Scientist: The target is molybdopterin guanine dinucleotide biosynthesis protein MoaE, from Methanomicrobiales: MIKVQTEDVDIGALTAAAKVPGTGAVVLFDGVVRDDDITEMELEAYEDVAVAEMEKIAADATRLHRLLHVDIIHRIGRLSVGENILIILVSAGHRPEAYAGSRYIIEEIKKSVPIWKKELTKNGGRWVPGEHGHGRGKPGSPS

The starting design is a 63-residue minibinder: NPYRLSDAEIREALRELEEAGEEYEDFRVAYLRLIAEGNDKNARGLLEFWARGWREYLAALRQ

This is the structural model for those sequences.
Amino acid sequence: MIKVQTEDVDIGALTAAAKVPGTGAVVLFDGVVRDDDITEMELEAYEDVAVAEMEKIAADATRLHRLLHVDIIHRIGRLSVGENILIILVSAGHRPEAYAGSRYIIEEIKKSVPIWKKELTKNGGRWVPGEHGHGRGKPGSPS
Amino acid sequence: NPYRLSDAEIREALRELEEAGEEYEDFRVAYLRLIAEGNDKNARGLLEFWARGWREYLAALRQ
């Protein structure tokens, strides 16, 4: 399941569905809104393009790492601190392939899936450039 | 959709995206891939989408 959506997901149900025949490992990446002195994050996507890019990434990851199942759900809209942004769930026969596939998908999404991110403070909105918005808004914090 | 751009505005938006810095590399990569695939409609739509967000960002900086 490759989706861009406003709704959250049932991670337990996704994990259960990912255990297809031959599965020996399931790896979940759960990207969440961090507390970087913000109240909310607002995300916007050009949905058809974002889905097409993630489908390509999932297909390439499956071929390169022999994955058995891939879910990628990217949330959009207004999200509070602690809410899910990006869910990547992969299954493979063994854990090396599952870990490698998950890492490949995360890194490729960062490079090529265009998302607008706006961090909302008490004073008003502010755009934070870059994929998956691990904001650099804290003075002196390492990135 | 109110963010449709003229041809001249598209050329300006592309120049601005090319100059906007490394944090917008995902937009540049996606745009170039759509062009390489011959998907001109979605390439234009992506640039219009980017330009709307860019204009909102610039307007927010003036405040």

Every structure and binding outcome discussed here is computed rather than measured.

In the first trial, is binding preserved in the binder's Gly45Val variant?

Colleague: No, predicted binding is greatly reduced. Gly45, in helix 3, only grazes target Tyr46, and with valine no reliable complex emerges. A branched side chain may not fit there. The starting design remains the reference, our best so far.

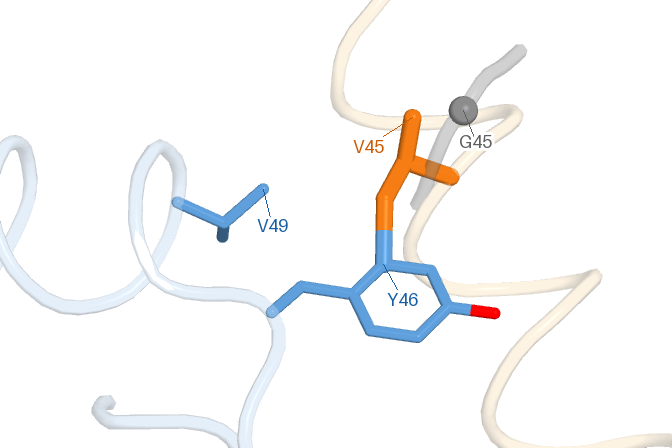
Gly45Val beside target Tyr46 and Val49, with the old residue gray, the new one orange and the target blue. Throughout, dashed lines are the polar contacts of just the one model drawn; the text goes by what most predictions agree on, which may be fewer bonds.

Scientist: Should Phe27His be avoided?

Colleague: Yes, predicted binding drops. Phe27, in helix 2, rests against target Pro114, Ile115 and Trp116. Histidine leaves the binder's placement uncertain, perhaps because its smaller, more polar ring suits that hydrophobic patch poorly.

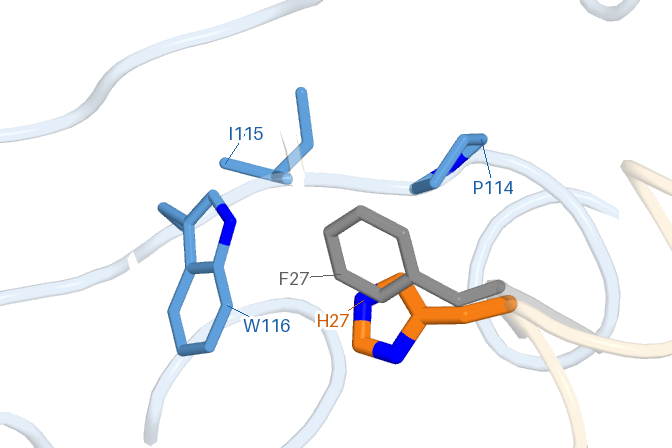
Phe27His overlaid on the reference pose, with target Pro114, Ile115 and Trp116.

Scientist: What is the expected affinity change for Leu46Val+Gly53Phe+Trp54Ile?

Colleague: A large decrease. In the reference's helix 3, Leu46 meets target Tyr46 and Pro114, while Trp54 leans on target Trp116 and Gly53 skims it. The variant has no dependable pose, and lost packing can't be separated from added bulk.

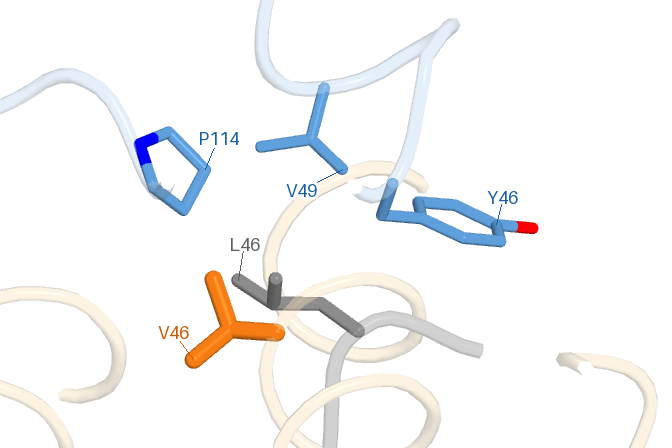
Leu46Val with target Tyr46, Val49 and Pro114.

Scientist: If the binder carried Gly45Tyr+Phe49Asn+Trp54Thr, would binding get stronger?

Colleague: No, it is predicted to weaken sharply. Phe49 normally covers target Glu44, Ala45, Tyr46 and Trp116. Losing that ring and Trp54 while crowding position 45 could explain why no clear binding mode remains.

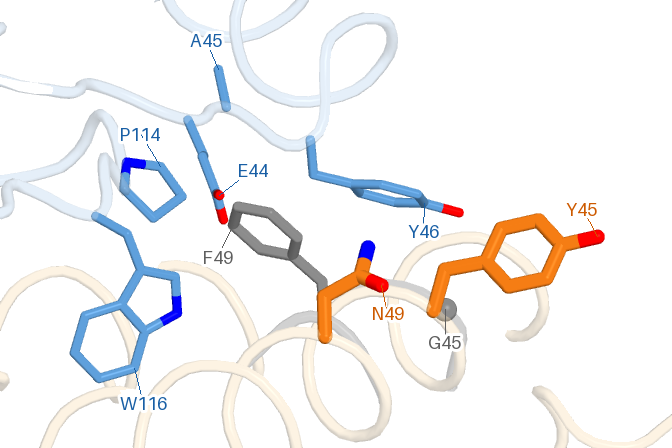
Phe49Asn and Gly45Tyr overlaid on the reference pose, with target Glu44, Tyr46 and Trp116.

Scientist: Is binding preserved with Glu25Val?

Colleague: Preserved and improved, the predictions say. Glu25, in helix 2, brushes target Lys111, and valine only brushes Lys110 and Lys111. Elsewhere, binder Tyr57 gains contact with target Pro139, and binder Glu56 leaves target Trp127. These contacts don't clearly explain the gain. This variant becomes the reference.

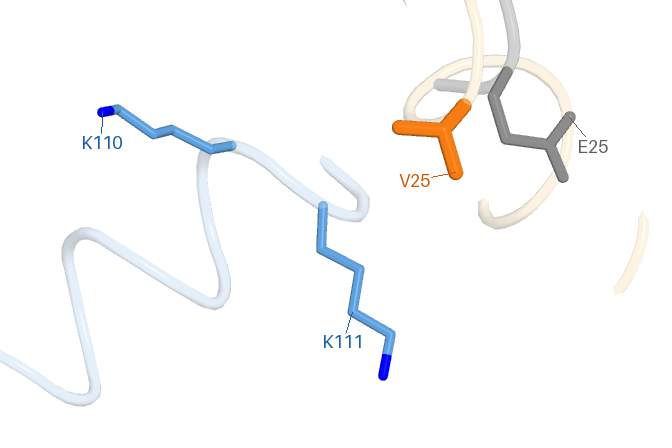
Glu25Val with target Lys110 and Lys111.

Scientist: Should Glu23Tyr+Asp26Pro+Gly53Lys be avoided?

Colleague: As a combination, yes: modelled binding drops steeply. In helix 2, Glu23 has only marginal contacts, while Asp26 sits against target Ser112, Val113 and Pro114. The variant can't be placed reliably, and no single change can be blamed.

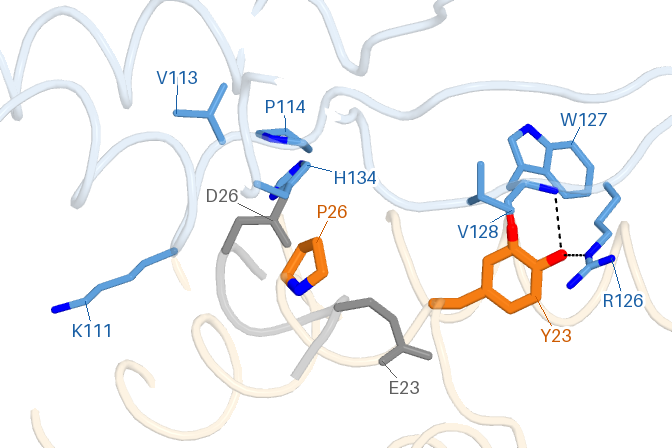
Asp26Pro and Glu23Tyr with target Lys111, Val113, Pro114 and Trp127.

Scientist: How is affinity expected to change with Phe27Leu+Gly45Phe+Trp50Phe?

Colleague: It falls a long way. Phe27 and Trp50 both lie against target Trp116, and both shrink while position 45 gains a ring. Thinner packing or crowding might account for the lack of a convincing complex.

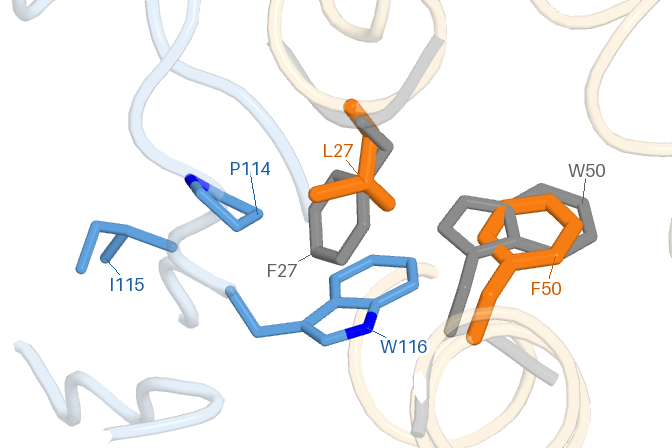
Phe27Leu and Trp50Phe overlaid on the reference pose, with target Pro114, Ile115 and Trp116.

Scientist: Would Ala20Tyr+Phe27Ser+Arg33Asp strengthen binding?

Colleague: No, computed binding is much weaker, with no settled pose. Ala20, in a loop, has no steady contact, but Arg33 forms a salt bridge with target Glu53 and a hydrogen bond to Ser112. Aspartate could repel that glutamate, and serine probably can't replace Phe27's hydrophobic surface.

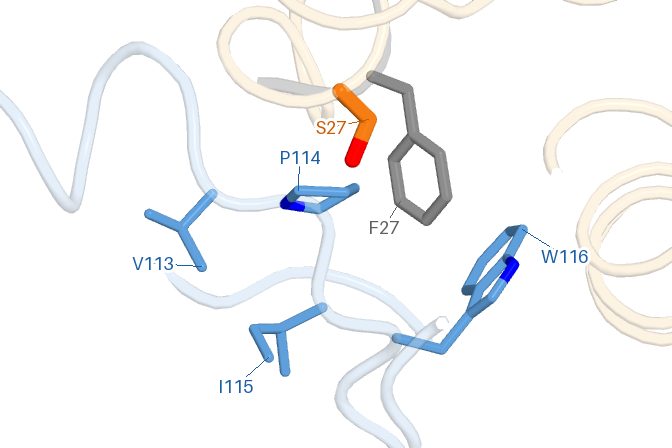
Phe27Ser overlaid on the reference pose, with target Val113 through Trp116.

Scientist: Does the Phe49Val variant preserve binding?

Colleague: No, predicted binding is severely reduced, and the docking becomes uncertain. This isolates binder Phe49: valine is probably too short to span from target Glu44, Ala45 and Tyr46 to Trp116, so hydrophobicity alone seems insufficient.

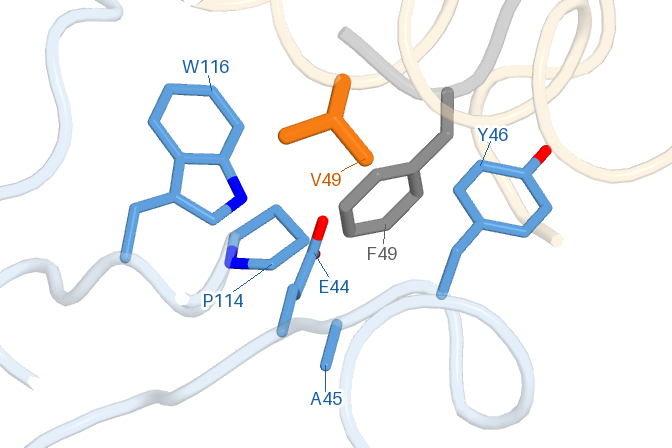
Phe49Val with target Glu44, Ala45, Tyr46 and Trp116.

Scientist: Should Trp50Ala be avoided?

Colleague: Yes, modelled binding drops. Alanine hardly reaches target Trp116, which the tryptophan lies against. The binder shifts, and its Asp26 leaves target Ser112, Val113 and Pro114 for Lys111. The large ring may help set the binder's orientation.

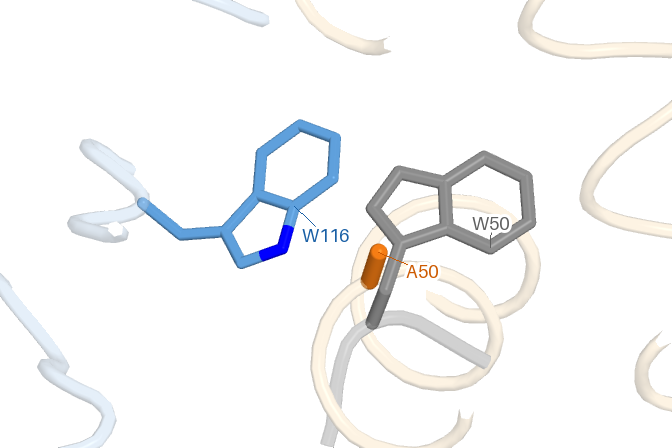
Trp50Ala with target Trp116.

Scientist: What affinity change is expected for Asp26Asn+Phe27Arg+Ala30Glu?

Colleague: A large decrease. All three original residues touch target Pro114, and the variant finds no trustworthy pose. Putting charges against that nonpolar ring is plausibly costly, though the changes' effects can't be separated.

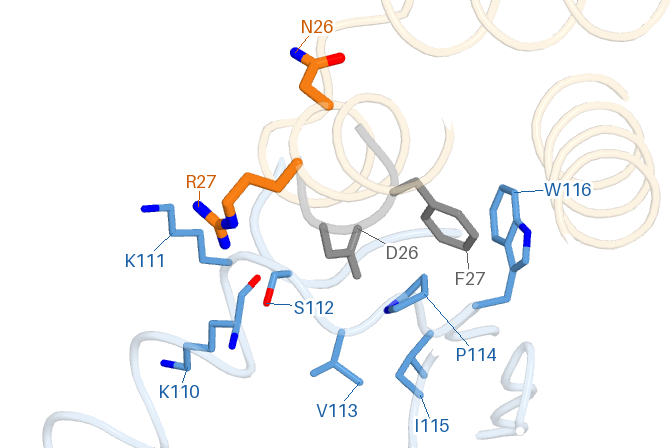
Asp26Asn and Phe27Arg overlaid on the reference pose, with target Lys110 through Trp116.

Scientist: If the binder carried Asp7Pro+Asp26Gln+Gly53Lys, would it bind more strongly?

Colleague: No, predicted binding stays about the same. Position 7, in helix 1, makes no steady contact either way. Gln26 keeps target Ser112 and Val113 but loses Pro114. Lys53 reaches farther than glycine, lying against target Trp116 and forming a salt bridge with Glu44. Gains and losses may cancel, and the reference is unchanged.

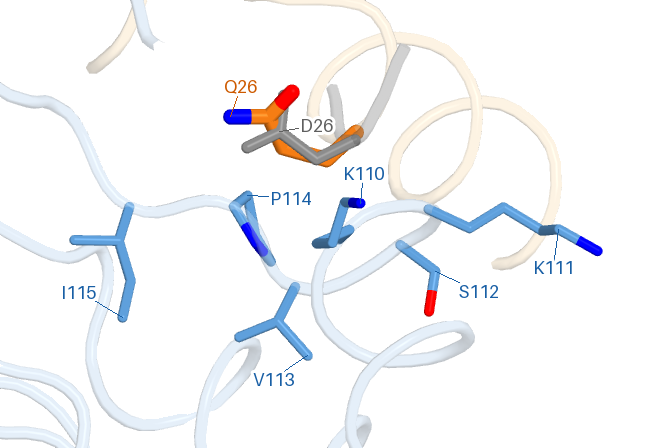
Asp26Gln with target Ser112, Val113 and Pro114.

Scientist: Is binding preserved with Asn42Asp+Glu56Lys+Ala60Leu?

Colleague: No, it is predicted to fall heavily, leaving no well-defined complex. In the reference, Asn42 hydrogen-bonds to target Tyr46 and touches Val49, Glu56 pairs with target Lys118, and Ala60 skims target Trp127. Burying a charge at 42 or reversing one at 56 could each hurt.

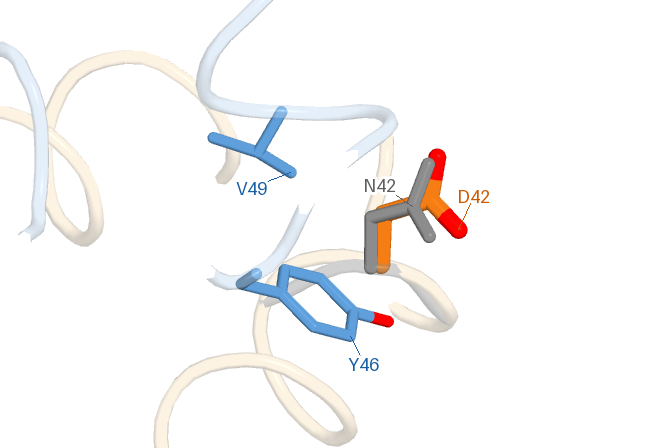
Asn42Asp overlaid on the reference pose, with target Tyr46 and Val49.

Scientist: Should Val25Glu+Asp26Pro+Gly53Lys be avoided?

Colleague: No, it boosts predicted binding and becomes the reference. The restored Glu25 grazes target Lys111. Pro26 lies against target Lys111, Ser112 and Val113, giving up Pro114. Lys53 again meets target Trp116 and Glu44, while binder Arg52 loses its salt bridge to that glutamate. Binder Ala30, Arg33 and Leu46 gain packing on target Glu53, Lys56 and Val49, respectively.

Proline's rigid ring may suit this early part of helix 2, but no change earns the credit alone. The same proline and lysine fare badly alongside Tyr23 and Val25, so context appears to matter.

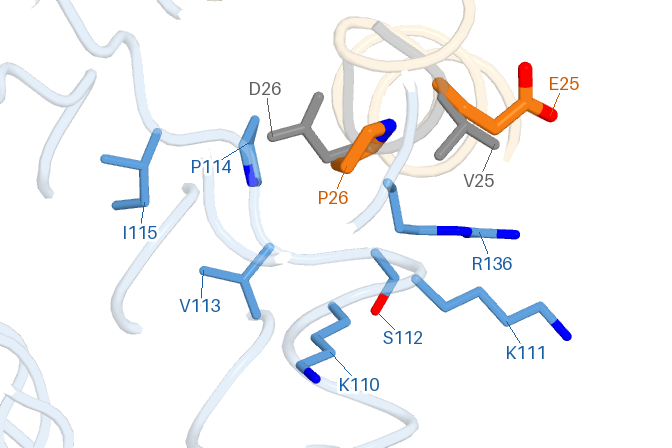
Asp26Pro and Val25Glu with target Lys111, Ser112, Val113 and Pro114.

Scientist: What is the expected affinity change for Tyr24Ile+Tyr57Phe+Leu61Gln?

Colleague: A large decrease. Ile24 scarcely reaches target Trp116, where Tyr24 rests. Phe57 keeps target Trp116 and Pro129 and adds Trp127, while position 61 has no steady contact. The pose shifts, and binder Asn42 loses its packing against target Tyr46. Losing Tyr24's ring is a plausible but unisolated cause.

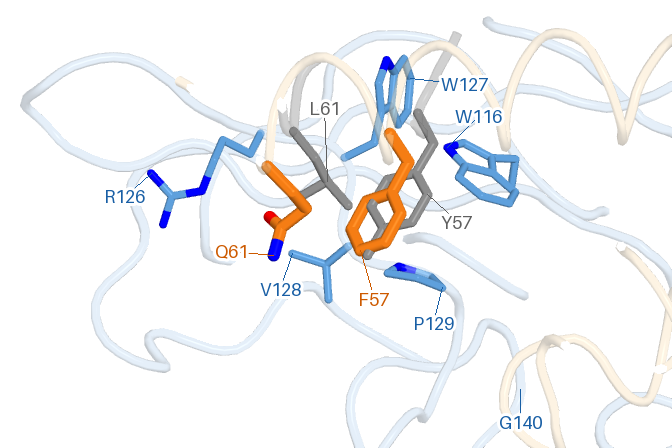
Tyr57Phe and Leu61Gln with target Trp116, Trp127 and Pro129.

Scientist: Would Glu25Ser make binding stronger?

Colleague: No, it is predicted to weaken instead. Both residues merely brush target Lys111, so the contacts don't explain it. Nor does charge alone, since uncharged valine outperforms glutamate in the starting design.

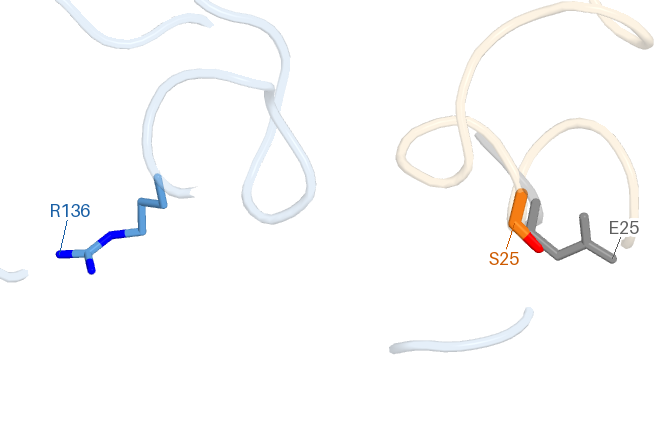
Glu25Ser with target Arg136.

Scientist: Is binding preserved in the Leu46Tyr variant?

Colleague: No, computed binding is greatly reduced. Binder Leu46 nestles among target Tyr46, Val49 and Pro114. The variant has no reliable placement, suggesting that a bulkier ring with a polar tip fits this spot poorly.

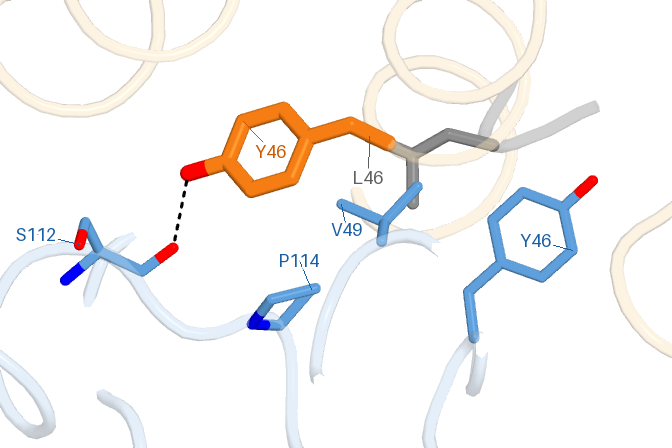
Binder Leu46Tyr with target Tyr46, Val49, Ser112 and Pro114.

Scientist: Which design is best overall?

Colleague: The one carrying Asp26Pro+Gly53Lys relative to the start, with position 25 back to glutamate. It has a confidently modelled interface and far better predicted binding than the starting design.

Its sequence is: NPYRLSDAEIREALRELEEAGEEYEPFRVAYLRLIAEGNDKNARGLLEFWARKWREYLAALRQ

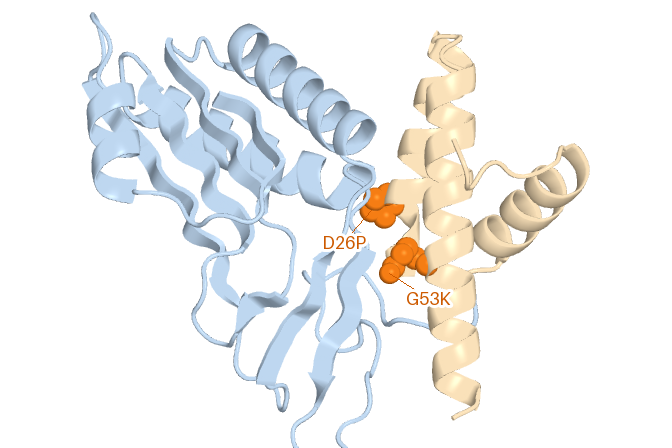
The final complex, with the target pale blue, the binder pale orange, and the Asp26Pro and Gly53Lys side chains as orange spheres.

Scientist: What does this target want from a binder?

Colleague: The predictions favor aromatic side chains from helices 2 and 3 around target Trp116. Single changes support binder Phe27, Phe49 and Trp50, while Tyr24, Trp54 and Tyr57 also touch it but change only in combinations. They also favor leucine at binder position 46 and glycine at 45, both beside target Tyr46.

Around that core, the best design sets Pro26 against target Lys111 through Val113, pairs Lys53 with target Glu44 and Arg33 with target Glu53, and hydrogen-bonds Asn42 to target Tyr46. The preference at binder position 25 seems to depend on context.

The predictions argue against shrinking the core aromatics, adding bulk at binder positions 45 or 46, and making position 27 polar. Less certainly, they also discourage reversing the charges of binder Arg33 or Glu56.